# Nanobody variants against a cupin domain protein

The target is the (S)-ureidoglycine aminohydrolase cupin domain-containing protein from Pseudomonadota.

Target sequence: MSITQLSTSLRQQDMQAIGPVTNLGAIIESGDVQAYALGTFGAPTDPVSAGYFGVTRGVFRMTYPFNEQATVVHGVVKLTDVAAGTSVTYRAGDSWFVTQGTEVLWEIESDFFIKHFFAVVK

Starting nanobody (numbered sequentially, not by an antibody scheme): EVQLVESGGGVVQPGGSLRLSCAASGFDIEVSNMYWYRQAAGIERELIATIGLFGIIKYVDSVKGRFTISRDNSENTMYLQMNSLRAEDTGLYYCARSKLFRPDEKYWGQGTLVTVSS

This is the structural model for those sequences.
Amino acid sequence: MSITQLSTSLRQQDMQAIGPVTNLGAIIESGDVQAYALGTFGAPTDPVSAGYFGVTRGVFRMTYPFNEQATVVHGVVKLTDVAAGTSVTYRAGDSWFVTQGTEVLWEIESDFFIKHFFAVVK
Amino acid sequence: EVQLVESGGGVVQPGGSLRLSCAASGFDIEVSNMYWYRQAAGIERELIATIGLFGIIKYVDSVKGRFTISRDNSENTMYLQMNSLRAEDTGLYYCARSKLFRPDEKYWGQGTLVTVSS
Repeated sequence: MSITQLSTSLRQQDMQAIGPVTNLGAIIESGDVQAYALGTFGAPTDPVSAGYFGVTRGVFRMTYPFNEQATVVHGVVKLTDVAAGTSVTYRAGDSWFVTQGTEVLWEIESDFFIKHFFAVVK
Repeated sequence: EVQLVESGGGVVQPGGSLRLSCAASGFDIEVSNMYWYRQAAGIERELIATIGLFGIIKYVDSVKGRFTISRDNSENTMYLQMNSLRAEDTGLYYCARSKLFRPDEKYWGQGTLVTVSS
């Protein structure tokens, strides 16, 4: 298949529950932060991968294991680049690019948050 | 406490088969990146197979078609079925685990020895 449609109407129930974000190596700062995923290309450890990532309300830190372009599908998140001390709030339709190795603080400001990501491992 | 315990190593003739097990505790293998490595005497550990999130499996070329990685999520155990073994497959076999967001932080088992000799 050469073209894959990426739905913007995806819901939490369409995704695989993968437990608390600490299962992925994140550090929870507050809240019961549960993660969800649905792959659209490859796997996260591949040189190139893509998928949906969903998460419940709360605050957590992680360090990016890949370069990532992401677009918000649902909800609201505030991302802080920890080293730079800068923050931006992203809503559905907003996008970011983040480089591998960046430590990011995630503050989920909606009951549920969904992004689609495209990742390239350096 | 994270633990990985390998078993199933032994001595086998060329062309033979072995099944290795990696019993995991302290974490859930279903949502982890799991690895098999091997180390021949005098060289660096070599990654040979992975099974990761979404069940994606990868092999290095030298074992493709001969080795099969699998996991039993209910037993929290990963396996490596090794067929058509060759002398160059001799080495210490390790399982390893990493979390997605911490790929450089691998947890290692103690290893199980595989010897392929006539």

All structures and binding effects described here are computed predictions, not measurements.

1. F54M/K58A/L100R alters three contacts of the starting binder, the first parent. In CDR2, F54 lies against target A37, L38 and G39, and K58 forms a salt bridge with target D46; in CDR3, L100 meets target L24 and P44. The predicted consequence is greatly weakened binding. The variant has no reliable pose, but losing an ion pair while placing a charge at a nonpolar contact is plausibly costly.

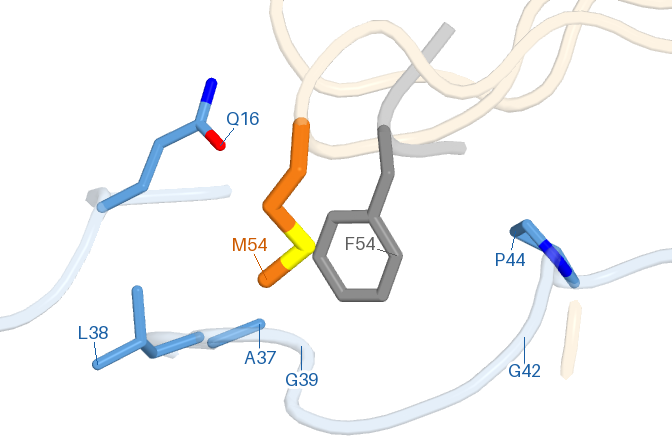
F54M beside target A37, L38 and G39, with the old side chain gray, the new one orange and target residues blue. These views use one predicted model apiece and draw its polar contacts as dashes; the description keeps to bonds found in a majority of the models.

2. V31L/F54H enlarges the CDR1 valine that touches target I18 and replaces the phenylalanine on the target's A37–G39 strand. Following these mutations, the modelled complex shows impaired binding. Its geometry is uncertain; histidine may be too polar for the strand, or leucine too long for its site.

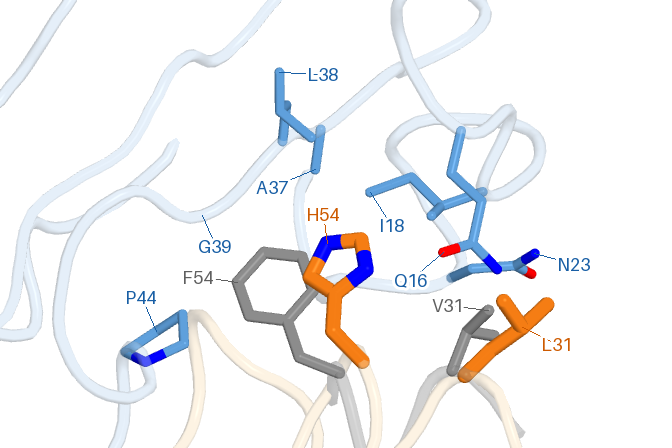
F54H and V31L near target I18, N23 and A37–G39.

3. L100P/R102N changes the leucine against target L24 and P44, and the CDR3 arginine that hydrogen-bonds to the backbone of target G25. This sequence is predicted to bind far more loosely. No dependable contacts emerge. Proline could distort CDR3, although its effect cannot be separated here from the loss of arginine.

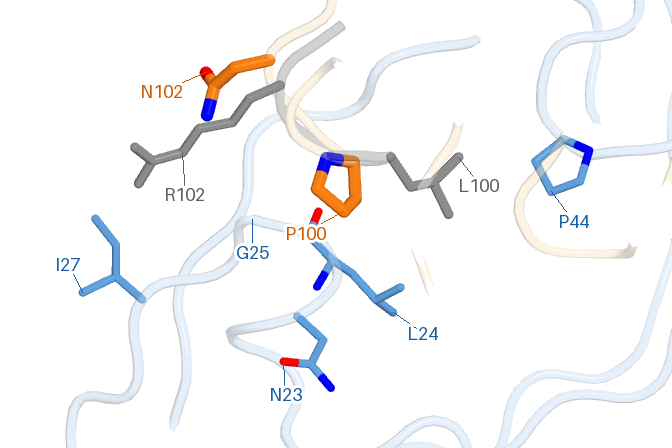
L100P and R102N laid onto the parent's pose, near target L24, G25 and P44.

4. F54H/K99R/R102L replaces the ring on target A37–G39, the arginine at target G25, and CDR3 K99, which hydrogen-bonds to the target's T22 backbone and lies along its L24 and G25. The combination is expected to weaken the complex. The binder cannot be placed with confidence, so the cause remains unresolved.

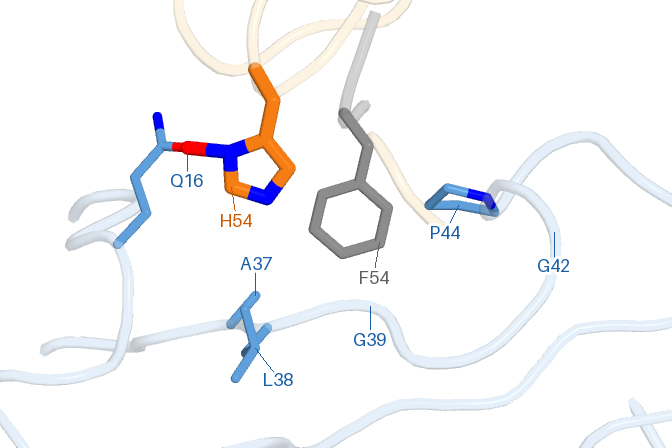
F54H with target Q16, A37–G39 and P44.

5. K99R/R102D alters both basic side chains that hydrogen-bond to the target's T22–G25 backbone. The net prediction is poorer binding, without a settled pose. Aspartate cannot donate a side-chain hydrogen bond to a carbonyl, and arginine may fit the lysine's site poorly; either could contribute.

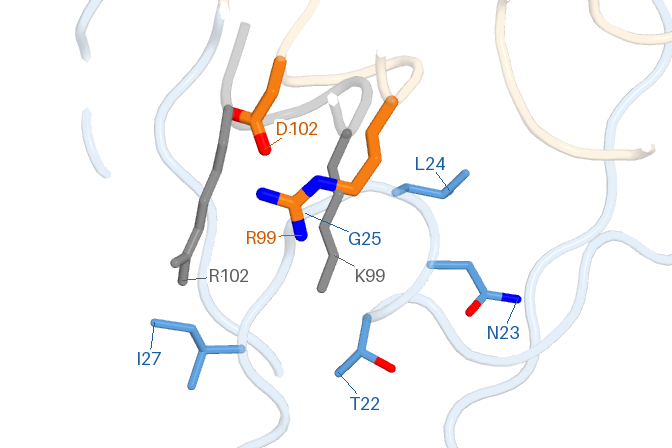
K99R and R102D alongside target T22–G25 and I27.

6. V31M/L53Y/P103W enlarges three binder residues: V31 rests on target I18, L53 in CDR2 grazes the same residue, and P103 in CDR3 sits against target P65. Introduced together, they give a severely compromised computed affinity. The new contacts are uncertain, but crowding or the loss of proline's constraint on the loop could be responsible.

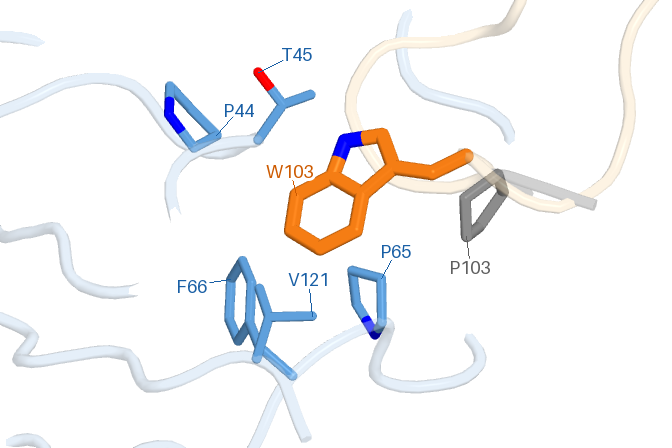
P103W superimposed on the parent's pose, near target P44, T45, P65 and F66.

7. I57K/L100P changes a CDR2 isoleucine with no persistent target contact and the leucine on target L24 and P44. The modelled consequence is much weaker binding, with no well-defined complex. The proline shared with variant 3 is the likelier cause, since it restricts the backbone and removes leucine's reach.

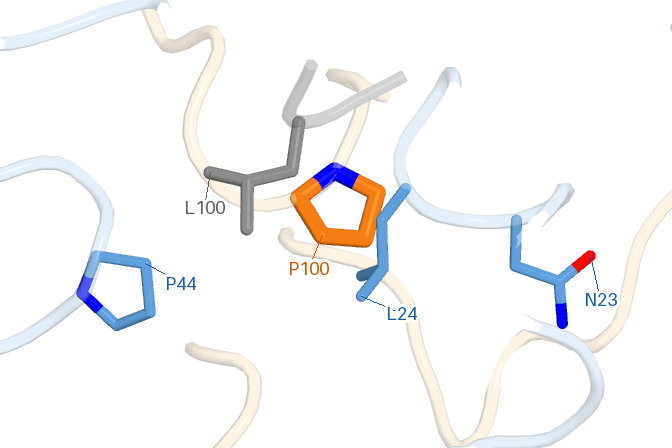
L100P beside target N23, L24 and P44.

8. I56S/R102N shortens the CDR2 isoleucine on target A43 and the arginine bonded to target G25. Following these mutations, the complex shows improved predicted binding, and the variant becomes the parent. Binder S56 still contacts target A43, whereas N102 only brushes target L24 and G25. A small polar residue may suit the target's A43–D46 loop, though neither mutation is isolated. Tolerance of R102N here further implicates L100P in variant 3.

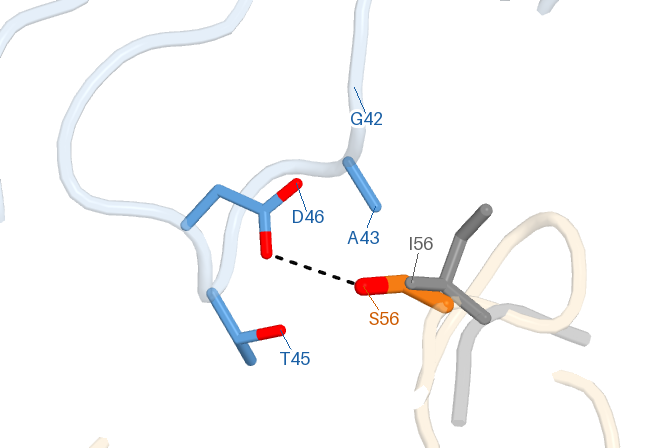
I56S with target G42, A43, T45 and D46.

9. V31Y/S56T places an aromatic ring at the contact with target I18 and adds a methyl group to the serine on target A43. The resulting sequence is expected to bind much more loosely. No trustworthy pose is available; one or both sites may have little room for added bulk.

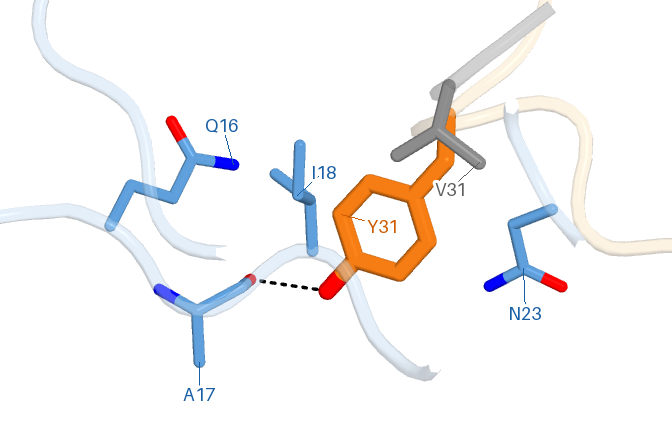
V31Y near target Q16, A17, I18 and N23.

10. N33L/L100P replaces the CDR1 asparagine against target T45 and the leucine on target L24 and P44. In this parent, that leucine also shares a backbone hydrogen bond with target L24. The pair is expected to weaken the complex greatly. The pose is unresolved, but proline lacks an amide hydrogen and could disrupt the backbone pairing. The contribution of N33L is unknown.

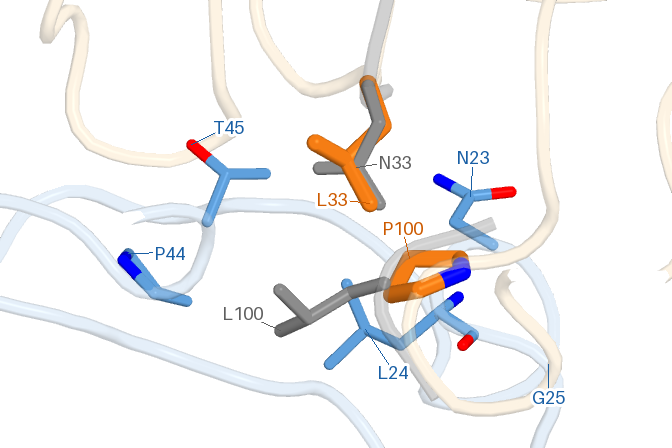
L100P and N33L laid onto the parent's pose, with target L24, P44 and T45.

11. K58H/P103L changes the lysine paired with target D46 and the proline on target P65. The overall prediction is far poorer binding, with no reliable placement. Histidine, shorter and mostly neutral, probably cannot sustain the salt bridge, while leucine may loosen CDR3.

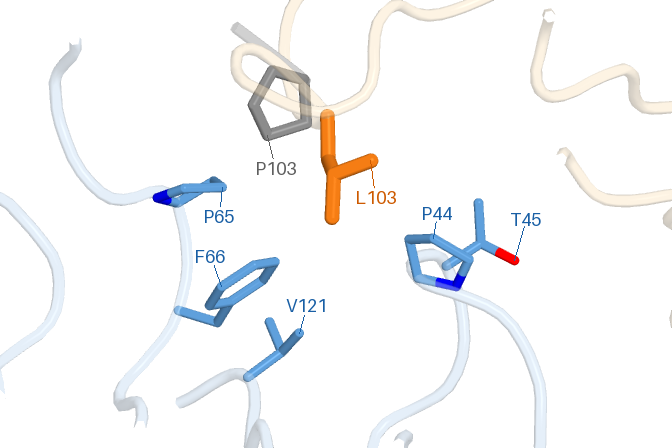
P103L beside target P65, F66 and V121.

12. F54L/L100V/N102R trims the phenylalanine on target A37–G39 and P44, shortens the leucine on target L24 and P44, and restores arginine where asparagine skims target L24 and G25. Introduced into the binder, these mutations improve the computed affinity, and all are carried forward. Binder L54 meets target Q16, A37 and L38; V100 keeps both packing partners without the backbone hydrogen bond; and R102 again bonds to the target's G25 backbone. Compact aliphatic groups may seat better, but the gain belongs to the set.

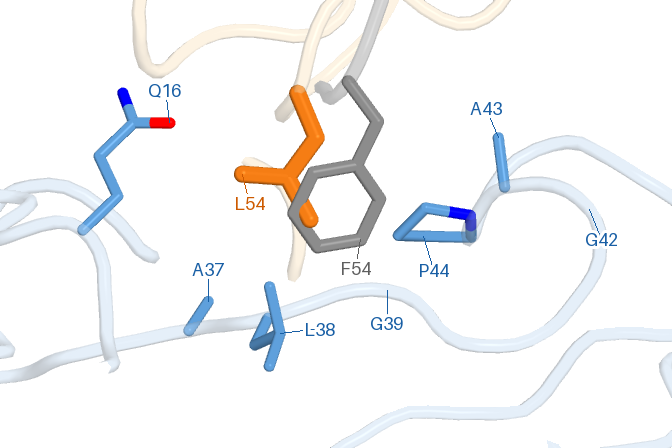
F54L with target Q16, A37–G39 and P44.

13. S56L/V100L/R102K alters the serine on target A43, the valine on target L24 and P44, and the arginine bonded to target G25. This sequence is predicted to bind far more loosely than the new parent. Both leucines retain the existing partners, and K102 touches target G25 without a hydrogen bond. Binder Y35 gains contact with target T45, and K58 regains a salt bridge to target D46 that the parent lacks. These contacts do not explain so large a loss.

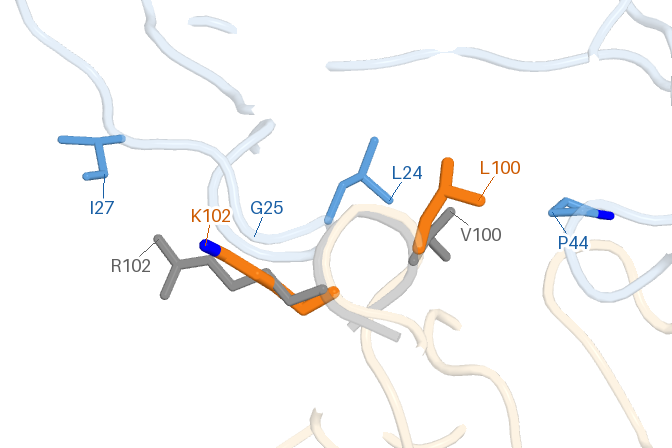
V100L and R102K near target L24, G25, I27 and P44.

14. V31Y/L54F puts rings in place of the valine now touching target I18 and N23 and the leucine on target Q16, A37 and L38. The mutations are expected to weaken the complex substantially. Binder Y31 retains only target I18, and F54 exchanges target Q16 for G39. The hydrogen bond from binder E30 to target Q16 disappears, as does the contact of binder F101 with target A26, suggesting that the added bulk shifts the binder.

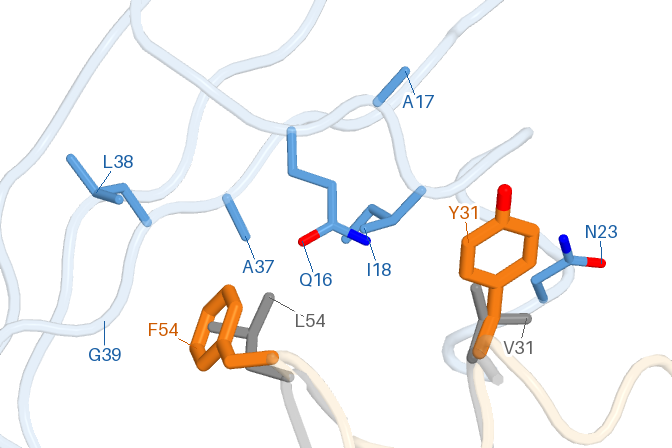
L54F and V31Y with target Q16, I18, N23 and A37–G39.

15. R102K alone replaces the arginine that lies against target G25 and bonds to its backbone. On balance, predicted binding is essentially unaffected, and the parent is retained. Lysine makes only glancing contact with target L24 and G25, so the hydrogen bond appears dispensable. The loss in variant 13 therefore more likely involves S56L or V100L.

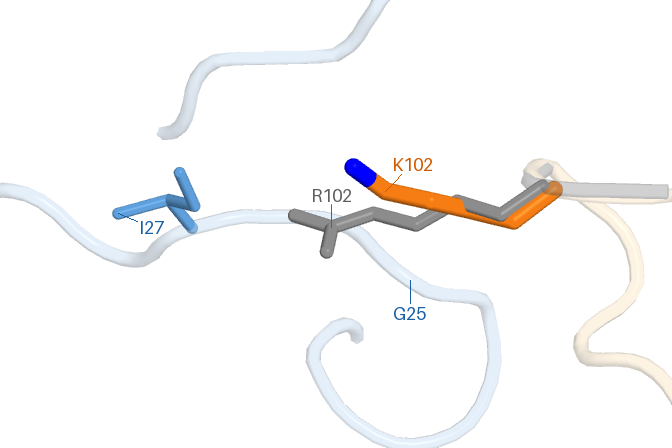
R102K beside target G25 and I27.

16. K99F replaces the lysine that bonds to the target's T22 backbone and runs along its L24 and G25. Introduced alone, it gives an improved predicted affinity, and this variant becomes the parent. Binder F99 gives up the hydrogen bond and covers target N23, L24 and G25, while K58 recovers its salt bridge with target D46. The ring probably offers a broader packing surface and avoids the cost of partly burying a charge.

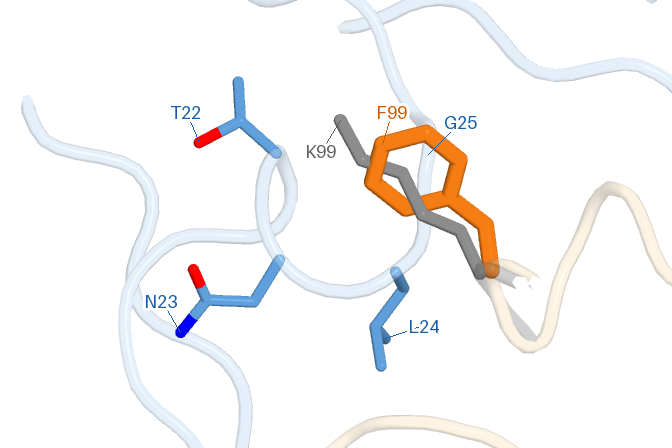
K99F alongside target T22, N23, L24 and G25.

17. V31D/V100Y changes two valines, the first against target I18 and N23 and the second against target L24 and P44. The computed consequence is sharply weakened binding, with no credible pose. A carboxylate beside a nonpolar side chain, or a large ring in a space that accommodates valine, could account for it.

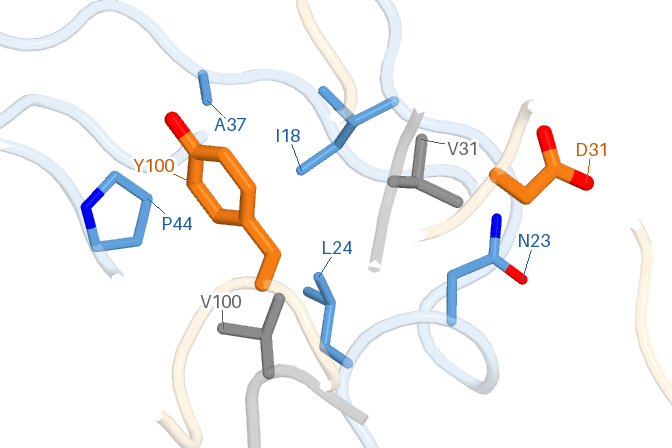
V100Y and V31D near target I18, N23, L24 and P44.

18. L53F/L54M alters adjacent CDR2 leucines, the first now resting on target I18 and the second on target Q16, A37 and L38. Following these mutations, the modelled complex shows severely impaired binding. The new phenylalanine reaches target P44 as well as I18, and the methionine trades target Q16 for G39. Position 54 also loses that partner in variant 14, but the contacts alone do not account for the size of the drop.

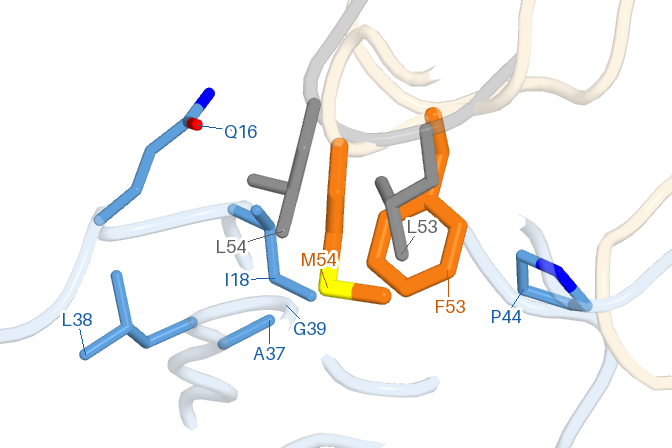
L54M and L53F with target Q16, I18, A37–G39 and P44.

The best design is variant 16, which carries F54L/I56S/K99F/L100V relative to the start. Its predicted binding is far better than that of the starting nanobody, and its interface is modelled with moderate confidence.

Final sequence: EVQLVESGGGVVQPGGSLRLSCAASGFDIEVSNMYWYRQAAGIERELIATIGLLGSIKYVDSVKGRFTISRDNSENTMYLQMNSLRAEDTGLYYCARSFVFRPDEKYWGQGTLVTVSS

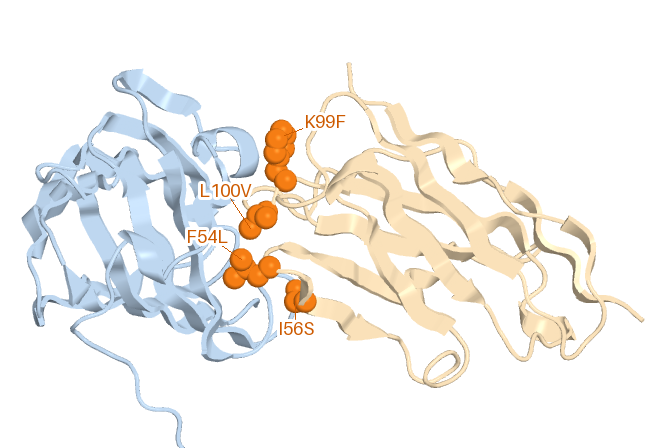
The final complex, with the target pale blue, the binder pale orange and side chains that differ from the start as orange spheres.

The predictions favor a binder whose CDR3 presents nonpolar side chains around target L24. Phenylalanine at binder position 99 is the only gain isolated by a single mutation, and valine at 100 spans target L24 and P44. Binder F101, never varied, pairs its backbone with target L24 and contacts target L24, A26, F53 and M62. Binder P103 rests on target P65, and position 102 accepts arginine or lysine about equally.

In CDR1 and CDR2, the predictions mostly favor compact residues: valine at 31 and leucine at 53 against target I18, leucine at 54 against target Q16, A37 and L38, and serine at 56 beside target A43. Polar residues complete the interface, with binder E30 bonded to target Q16, N33 against target T45, and K58 paired with target D46.

Changes to avoid are proline, arginine or tyrosine at binder position 100, bulk or charge at 31, aromatic rings at 53, histidine or methionine at 54, larger residues at 56, and replacement of K58 or P103. Each is examined only alongside other mutations, so these cautions are inferences from combined results.